# Tuning a nanobody against a TIGR03067 domain protein

The target is a TIGR03067 domain-containing protein from a Bacteroidota bacterium, possibly one domain of the full protein. Its site spans strands, loops and a helical stretch, mixing hydrophobic and polar side chains.

Target sequence: MKLDGSWNAVDAQLGGQHIDEQYISEITLVVQNDNYESIFGGKIDKGTVKYFPYSIPMAVDMAATEGPNSGKIIKAIYKSSGGYLFVCYNITEGDRPKTFVSTPENQFYLVRYKRAQK

Starting nanobody: QVQLVETGGGLVQAGGSLRLSCAASGRTSSIFVMAWFRQAPGTEREFVALIASTGLPNYADSVKGRFVISRDNDKNMAYLQMNSLKSEDTAIYYCGAAPFPRGFFTLEPEDVDYWGQGTQVTVSS

Modelled complex:
């Protein structure tokens, strides 16, 4: 499964804290042909994606080439469930998440996306 | 509304240390990120460090390894421990606050909703 598509956040957590609904509409992800654009609070992060097809959970690296994360590799896991895409990112340049749980201790960024309407 | 008050500025010798404090009051539940910026004469205000309410910190490259940001959510305080100070660290240091989600790794001045009045840090050789 690849992430190709346009995705709008329906909820998100960082470090176990839910992001306020008024900011959720400012969180999007677009993936096309191993490139991504991620929008967060009006800031655009761009780069390339690398998939790990044998990883459980399914895994992806997002190597930022433009924007506030330029030069960093964000390690993530993802799954599709109930018509939603879940992505759990480790934004600290640490180890890849192993679970879709965001806590104060792990500081994971967990987003539930729905596919953008046409 | 949120008010921010910085304390702890002063004169210090190069190689020395100084600890800045920022007290937030008012509608502090609307604050996700607290940050430190600095401005030297003739320059633009530049990012120094930020810390999310989750405890996640980030730093400008110029201060990594020398400065440590921390936060006490119960007291609505942010702190900047400045070690190994250099003359180029001389500036007015401003506390800033912003709601989520303006950025995880850095913050631009335009993203800051509330500013303190600033506190002068002077590093002498």

Numbering is sequential along each chain and follows no antibody scheme. However plausible they look, the structures and binding effects here are computed, not measured.

## 1. F104N

With F104N, the binder is predicted to bind less tightly than the starting design. Phe104, in CDR3, rests against target Phe40, Ile91 and Tyr109. A small polar asparagine probably covers this greasy patch poorly, and the mutant has no reliable modelled placement.

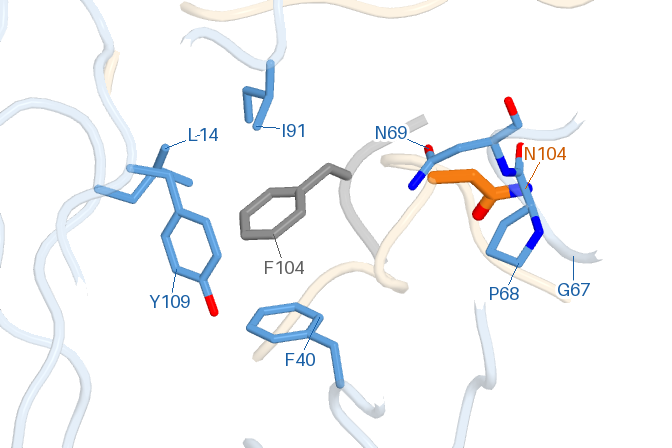
F104N laid onto the earlier pose, with the old side chain gray, the new one orange, and target residues including Phe40, Ile91 and Tyr109 blue. These views use one predicted model apiece and draw its polar contacts as dashes; some don't hold up in repeat predictions, and the text doesn't count them.

## 2. R102E

Modelling suggests that R102E costs the binder affinity. Arg102 in CDR3 only grazes target Phe40, Gly41 and Lys43, yet the mutant fails to dock convincingly. Those contacts don't explain the loss, since a nearby lysine might have welcomed glutamate.

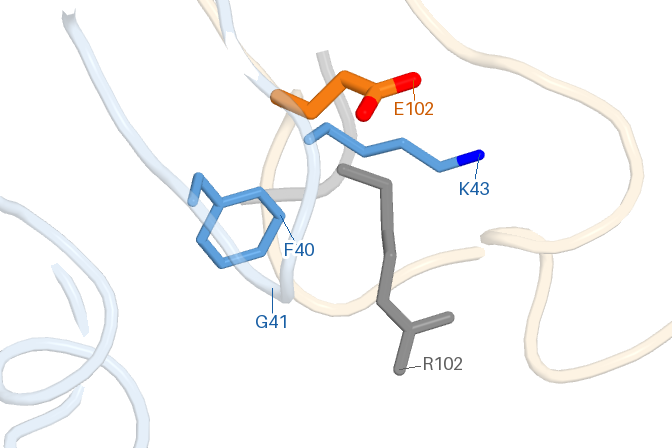
R102E beside target Phe40, Gly41 and Lys43.

## 3. F32Y+F104P

Introducing F32Y+F104P lowers predicted affinity and leaves the binding mode uncertain. Phe32 in CDR1 lies against target Leu14, where tyrosine adds a hydroxyl. Proline removes the ring facing target Phe40, Ile91 and Tyr109 and constrains the loop. I suspect F104P, given F104N, but either could contribute.

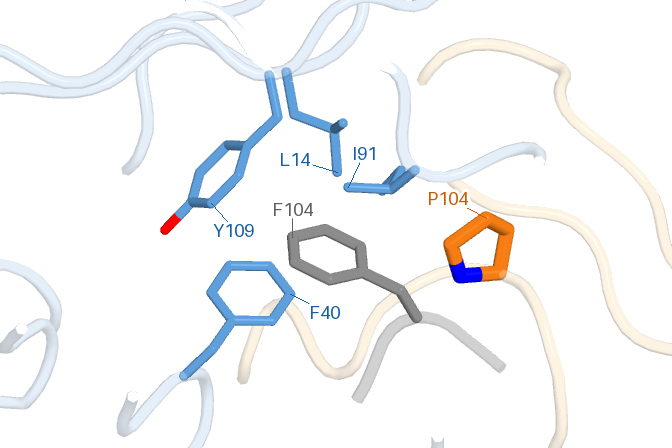
F104P with target Leu14, Phe40, Ile91 and Tyr109.

## 4. F105Y

The F105Y mutant is computed to be a worse binder than the running best. Phe105 in CDR3 nestles against target Asn69, Lys72 and Ile91. One added hydroxyl leaves no dependable pose, hinting at little tolerance for extra bulk or polarity.

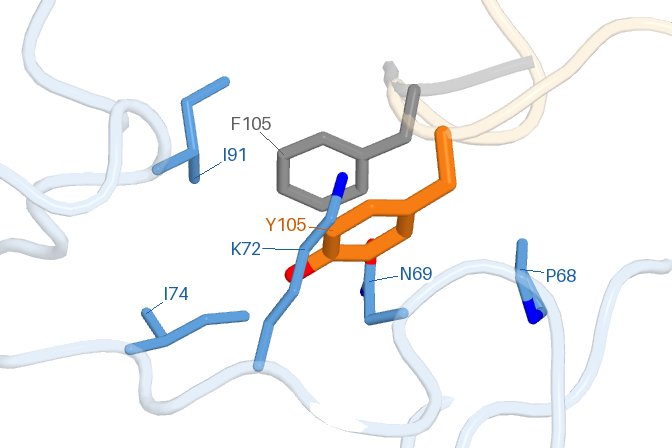
F105Y overlaid on the earlier pose, near target Asn69, Lys72 and Ile91.

## 5. L56I+F105G

L56I+F105G in the binder: predicted to weaken binding. Leu56 in CDR2 touches target Gln107, and isoleucine changes its branching. Glycine deletes the ring that meets target Asn69, Lys72 and Ile91. That seems the likelier reason for the poorly defined complex, though the effects aren't separated.

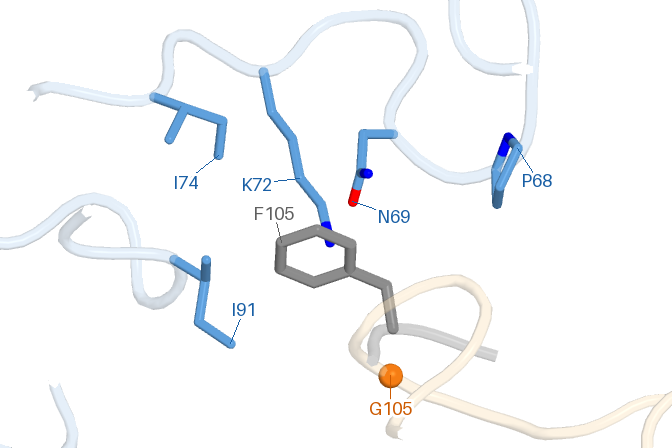
F105G with target Asn69, Lys72 and Ile91.

## 6. F105E

My read on the F105E prediction: probably a loss in affinity. Glutamate could in principle pair with target Lys72, but no convincing complex emerges. A charge apparently cannot replace the ring's packing against that lysine, Asn69 and Ile91.

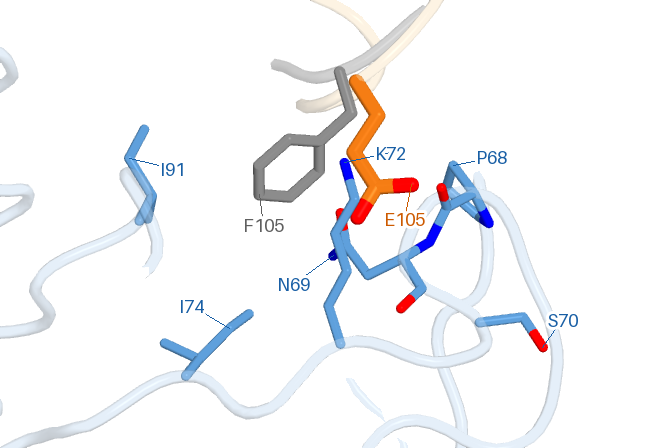
F105E overlaid on the earlier pose, near target Asn69, Lys72 and Ile91.

## 7. G55V+L56I

With G55V+L56I, the modelled binder holds less tightly. In CDR2, Gly55 skims target Gln107 while Leu56 leans on it. Two adjacent beta-branched residues may strain this turn, but the mutant's placement is too uncertain to tell.

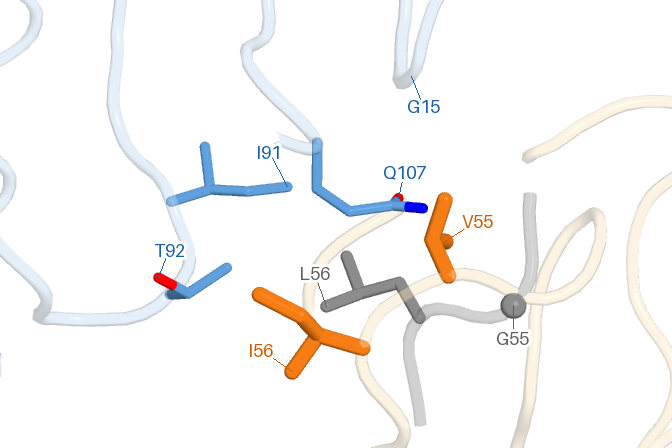
G55V+L56I overlaid on the earlier pose, near target Gly15, Ile91, Thr92 and Gln107.

## 8. L56K+F100T

Modelling suggests that the binder loses affinity with L56K+F100T. Lysine puts a charge where Leu56 meets target Gln107, and threonine shrinks the CDR3 side chain covering target Ile19 and Phe40. Either could cost hydrophobic packing, and the mutant finds no clear docking position.

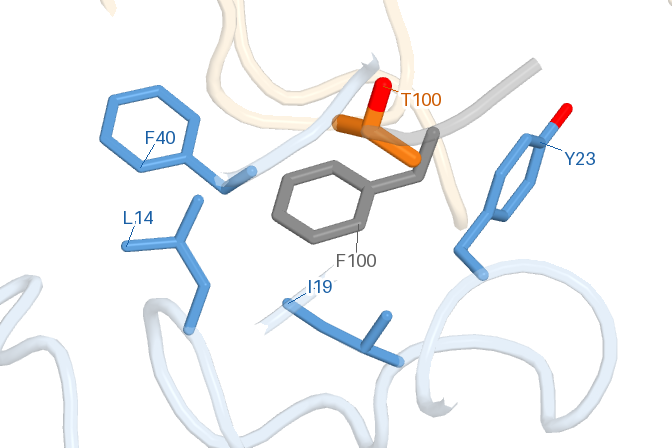
F100T with target Leu14, Ile19, Tyr23 and Phe40.

## 9. F104D+F105L

Introducing F104D+F105L decreases computed affinity. Together the two rings span target Phe40, Asn69, Lys72, Ile91 and Tyr109, and without them the pose is unresolved. Burying aspartate is probably costly and leucine fills less space, but their shares are unknown.

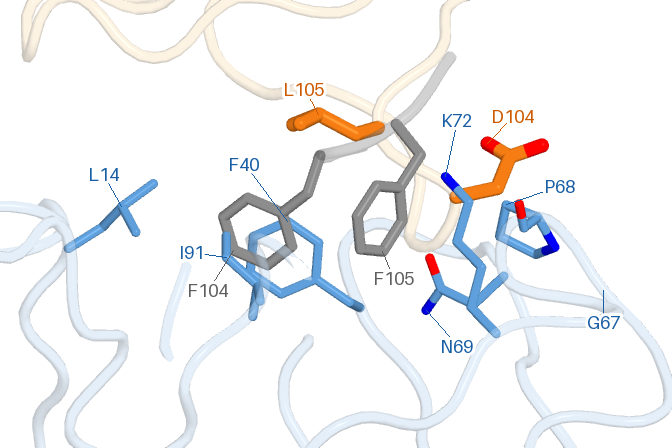
F104D+F105L overlaid on the earlier pose, near target Phe40, Asn69, Lys72 and Ile91.

## 10. R102L

The R102L mutant is predicted to bind about as well as the running best. Leucine settles against target Gly41 and Lys43, which arginine only brushes. The positive charge therefore seems dispensable here, even though glutamate is disfavored. The starting design remains the running best.

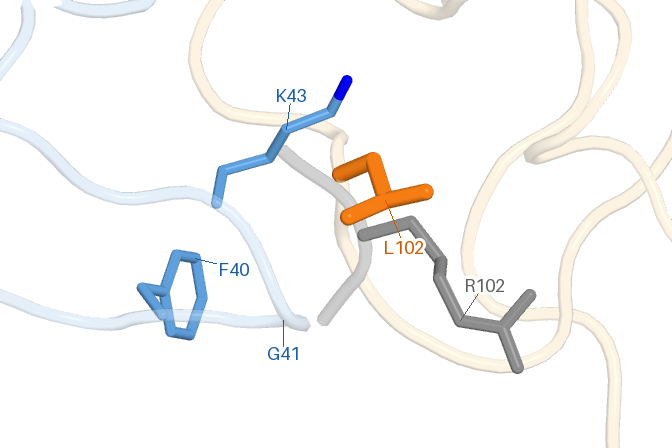
R102L beside target Phe40, Gly41 and Lys43.

## 11. S53T+G55P

S53T+G55P in CDR2: expected to weaken binding. Ser53 hydrogen-bonds to target Gln17, and Gly55 lies at the edge of target Gln107. No trustworthy pose remains. Proline may distort the turn, or threonine's methyl may disturb the hydrogen bond.

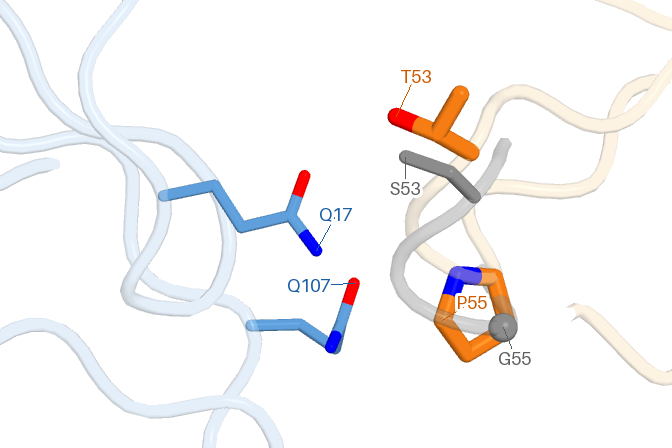
S53T+G55P with target Gln17 and Gln107.

## 12. G103W

My read on the G103W model: probably a gain in affinity. Gly103 in CDR3 scarcely reaches target Phe40, whereas tryptophan lies against it, and binder Pro101 picks up target Ile19. The indole plausibly covers hydrophobic surface that glycine leaves open. This becomes the running best.

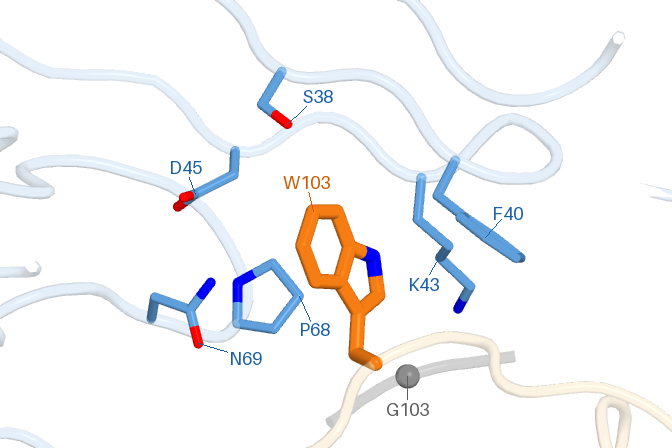
G103W with target Phe40, Lys43, Asp45 and Pro68.

## 13. S53R+P101W

With S53R+P101W added, the binder is predicted to bind more tightly. Arg53 keeps serine's hydrogen bond to target Gln17. Trp101 trades proline's contacts with target Ile19 and Phe40 for Leu14 and Tyr109, while binder Arg102 loses a hydrogen bond to the target Gly41 backbone. The larger hydrophobic group may help, but neither mutation is tested alone. Both carry forward.

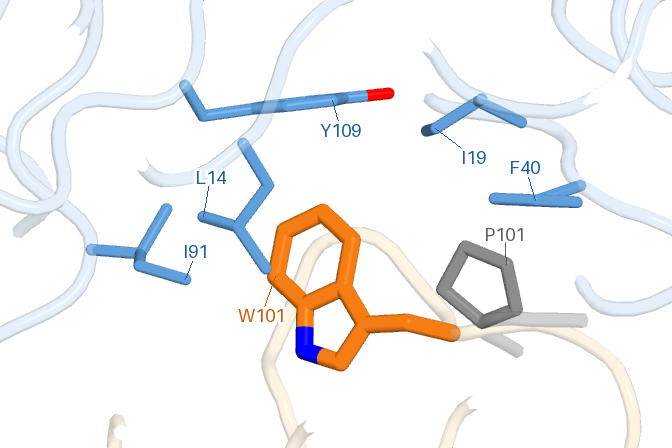
P101W with target Leu14, Ile19, Phe40 and Tyr109.

## 14. F100M

Modelling suggests a large affinity gain with F100M. Methionine touches target Tyr23 and Phe40, just as Phe100 does in the running best, so the contact changes lie elsewhere. Binder Leu56 gains a backbone hydrogen bond to target Gln107, binder Asn58 bonds to the target Ile91 backbone, and framework Asp61 forms a salt bridge with target Lys72. Binder Trp101 lets go of target Tyr109.

My inference is that flexible methionine preserves hydrophobic packing while letting the nanobody seat better. F100M joins the running best.

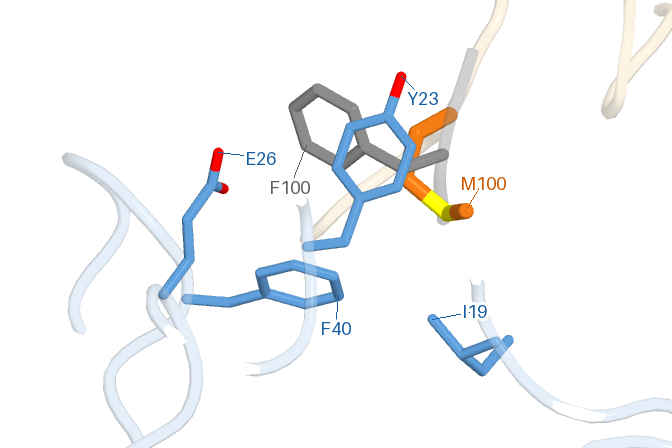
F100M with target Ile19, Tyr23, Glu26 and Phe40.

## 15. T54A+L56Y

Introducing T54A+L56Y sharply reduces predicted affinity. Binder Thr54 fits against target Leu14, Gly15 and Gln17 and makes backbone and side-chain hydrogen bonds with Gln107. Binder Leu56 meets target Ile91, Thr92 and Gln107. Alanine removes a hydroxyl and tyrosine may crowd its neighbors; either could explain the lack of a credible pose.

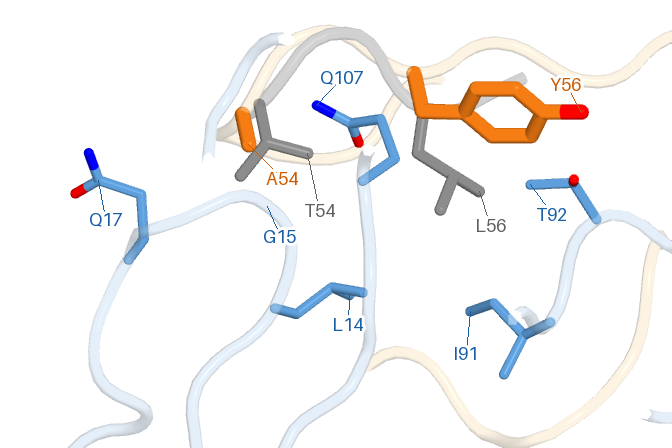
T54A+L56Y with target Gln17, Ile91, Thr92 and Gln107.

## 16. E108D

The E108D mutant is computed to be a far worse binder than the running best. Yet the shorter CDR3 acid keeps its salt bridge with target Lys43. Binder Arg53 regains a hydrogen bond to target Gln17, and binder Asp61 no longer sits near the like charge of target Glu93. These contacts don't account for the drop.

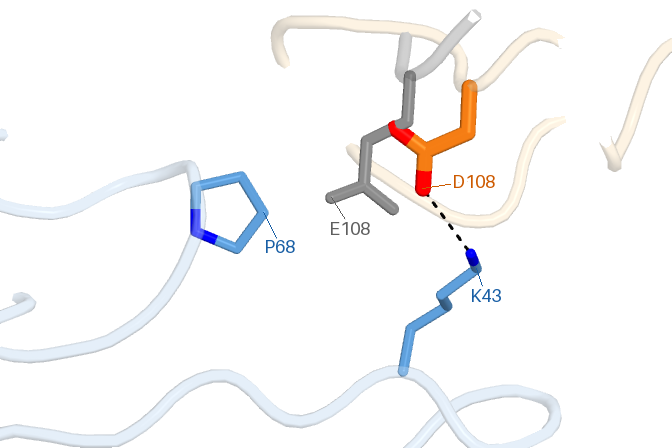
E108D beside target Lys43 and Pro68.

## 17. F105W

F105W in the binder: predicted to weaken binding greatly. Tryptophan adds a hydrogen bond to target Asn69 but gives up packing with Ile74 and Glu93. Although binder Trp101 gains target Ile91, the polar links from binder Leu56, Asn58 and Asp61 that arrived with F100M disappear. The bigger ring may lever that flank away.

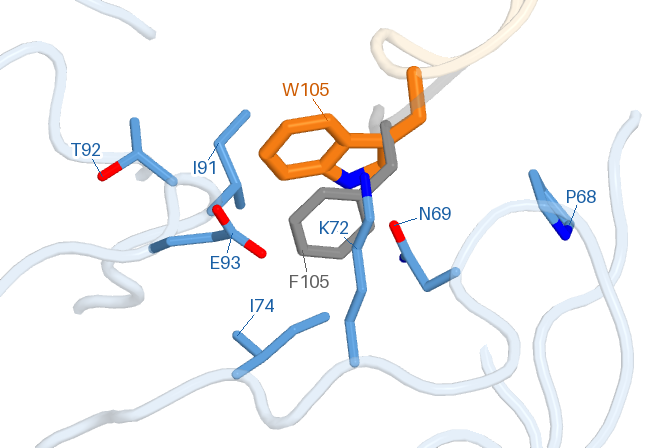
F105W with target Asn69, Lys72, Ile74, Ile91 and Glu93.

## 18. E108R

My read on the E108R prediction: probably a large loss in affinity. The salt bridge to target Lys43 gives way to glancing contact with Lys43, Ile44 and Asp45. Binder Phe32, Arg53 and Pro99 gain contacts with target Ile19, Gln17 and Tyr23, respectively, but the polar links from binder Leu56, Asn58 and Asp61 break. Taken with E108D, this suggests that glutamate's reach matters as well as its charge.

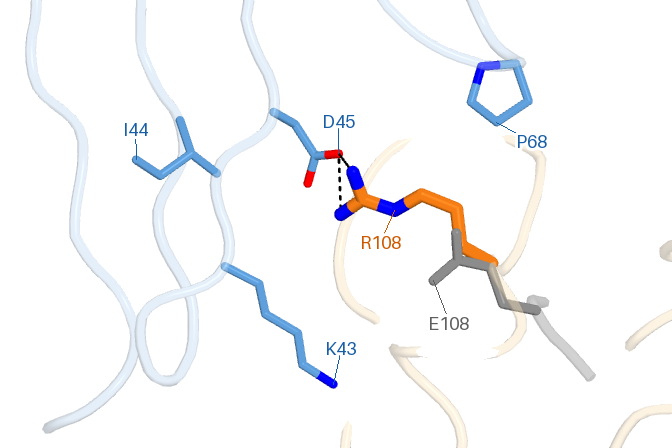
E108R with target Lys43, Ile44, Asp45 and Pro68.

## What this target wants

The best design is G103W+S53R+P101W+F100M, predicted to bind far better than the start, with a confidently modelled interface.

Final sequence: QVQLVETGGGLVQAGGSLRLSCAASGRTSSIFVMAWFRQAPGTEREFVALIARTGLPNYADSVKGRFVISRDNDKNMAYLQMNSLKSEDTAIYYCGAAPMWRWFFTLEPEDVDYWGQGTQVTVSS

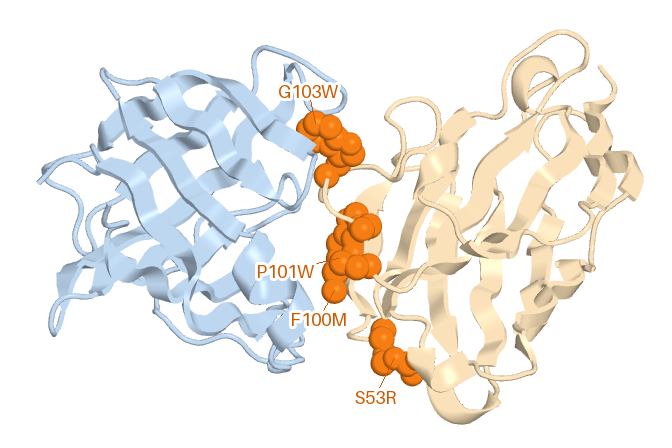
The final complex, with the target pale blue, the binder pale orange and the mutated side chains as orange spheres.

The predictions favor a hydrophobic CDR3 core. Keep Phe104 against target Ile74, Ile91 and Tyr109, and Phe105 beside target Asn69, Lys72 and Ile91. Use flexible methionine at 100 over target Tyr23 and Phe40, and tryptophan at 103, which ends up along target Lys43, Ile44, Asp45 and Pro68. Binder Trp101 and Arg53 are supported only as a pair.

Around that core, the models favor retaining Thr54, Gly55 and Leu56 near target Gln107, the polar links from binder Asn58 and Asp61, and glutamate at 108 facing target Lys43. Leucine at 102 is tolerated in the starting design, though Arg102 eventually pairs with target Glu26.

They disfavor small polar residues at 104, glutamate at 102 and charge reversal at 108. Even conservative swaps carry predicted costs at this site, particularly tyrosine or tryptophan at 105 and aspartate at 108.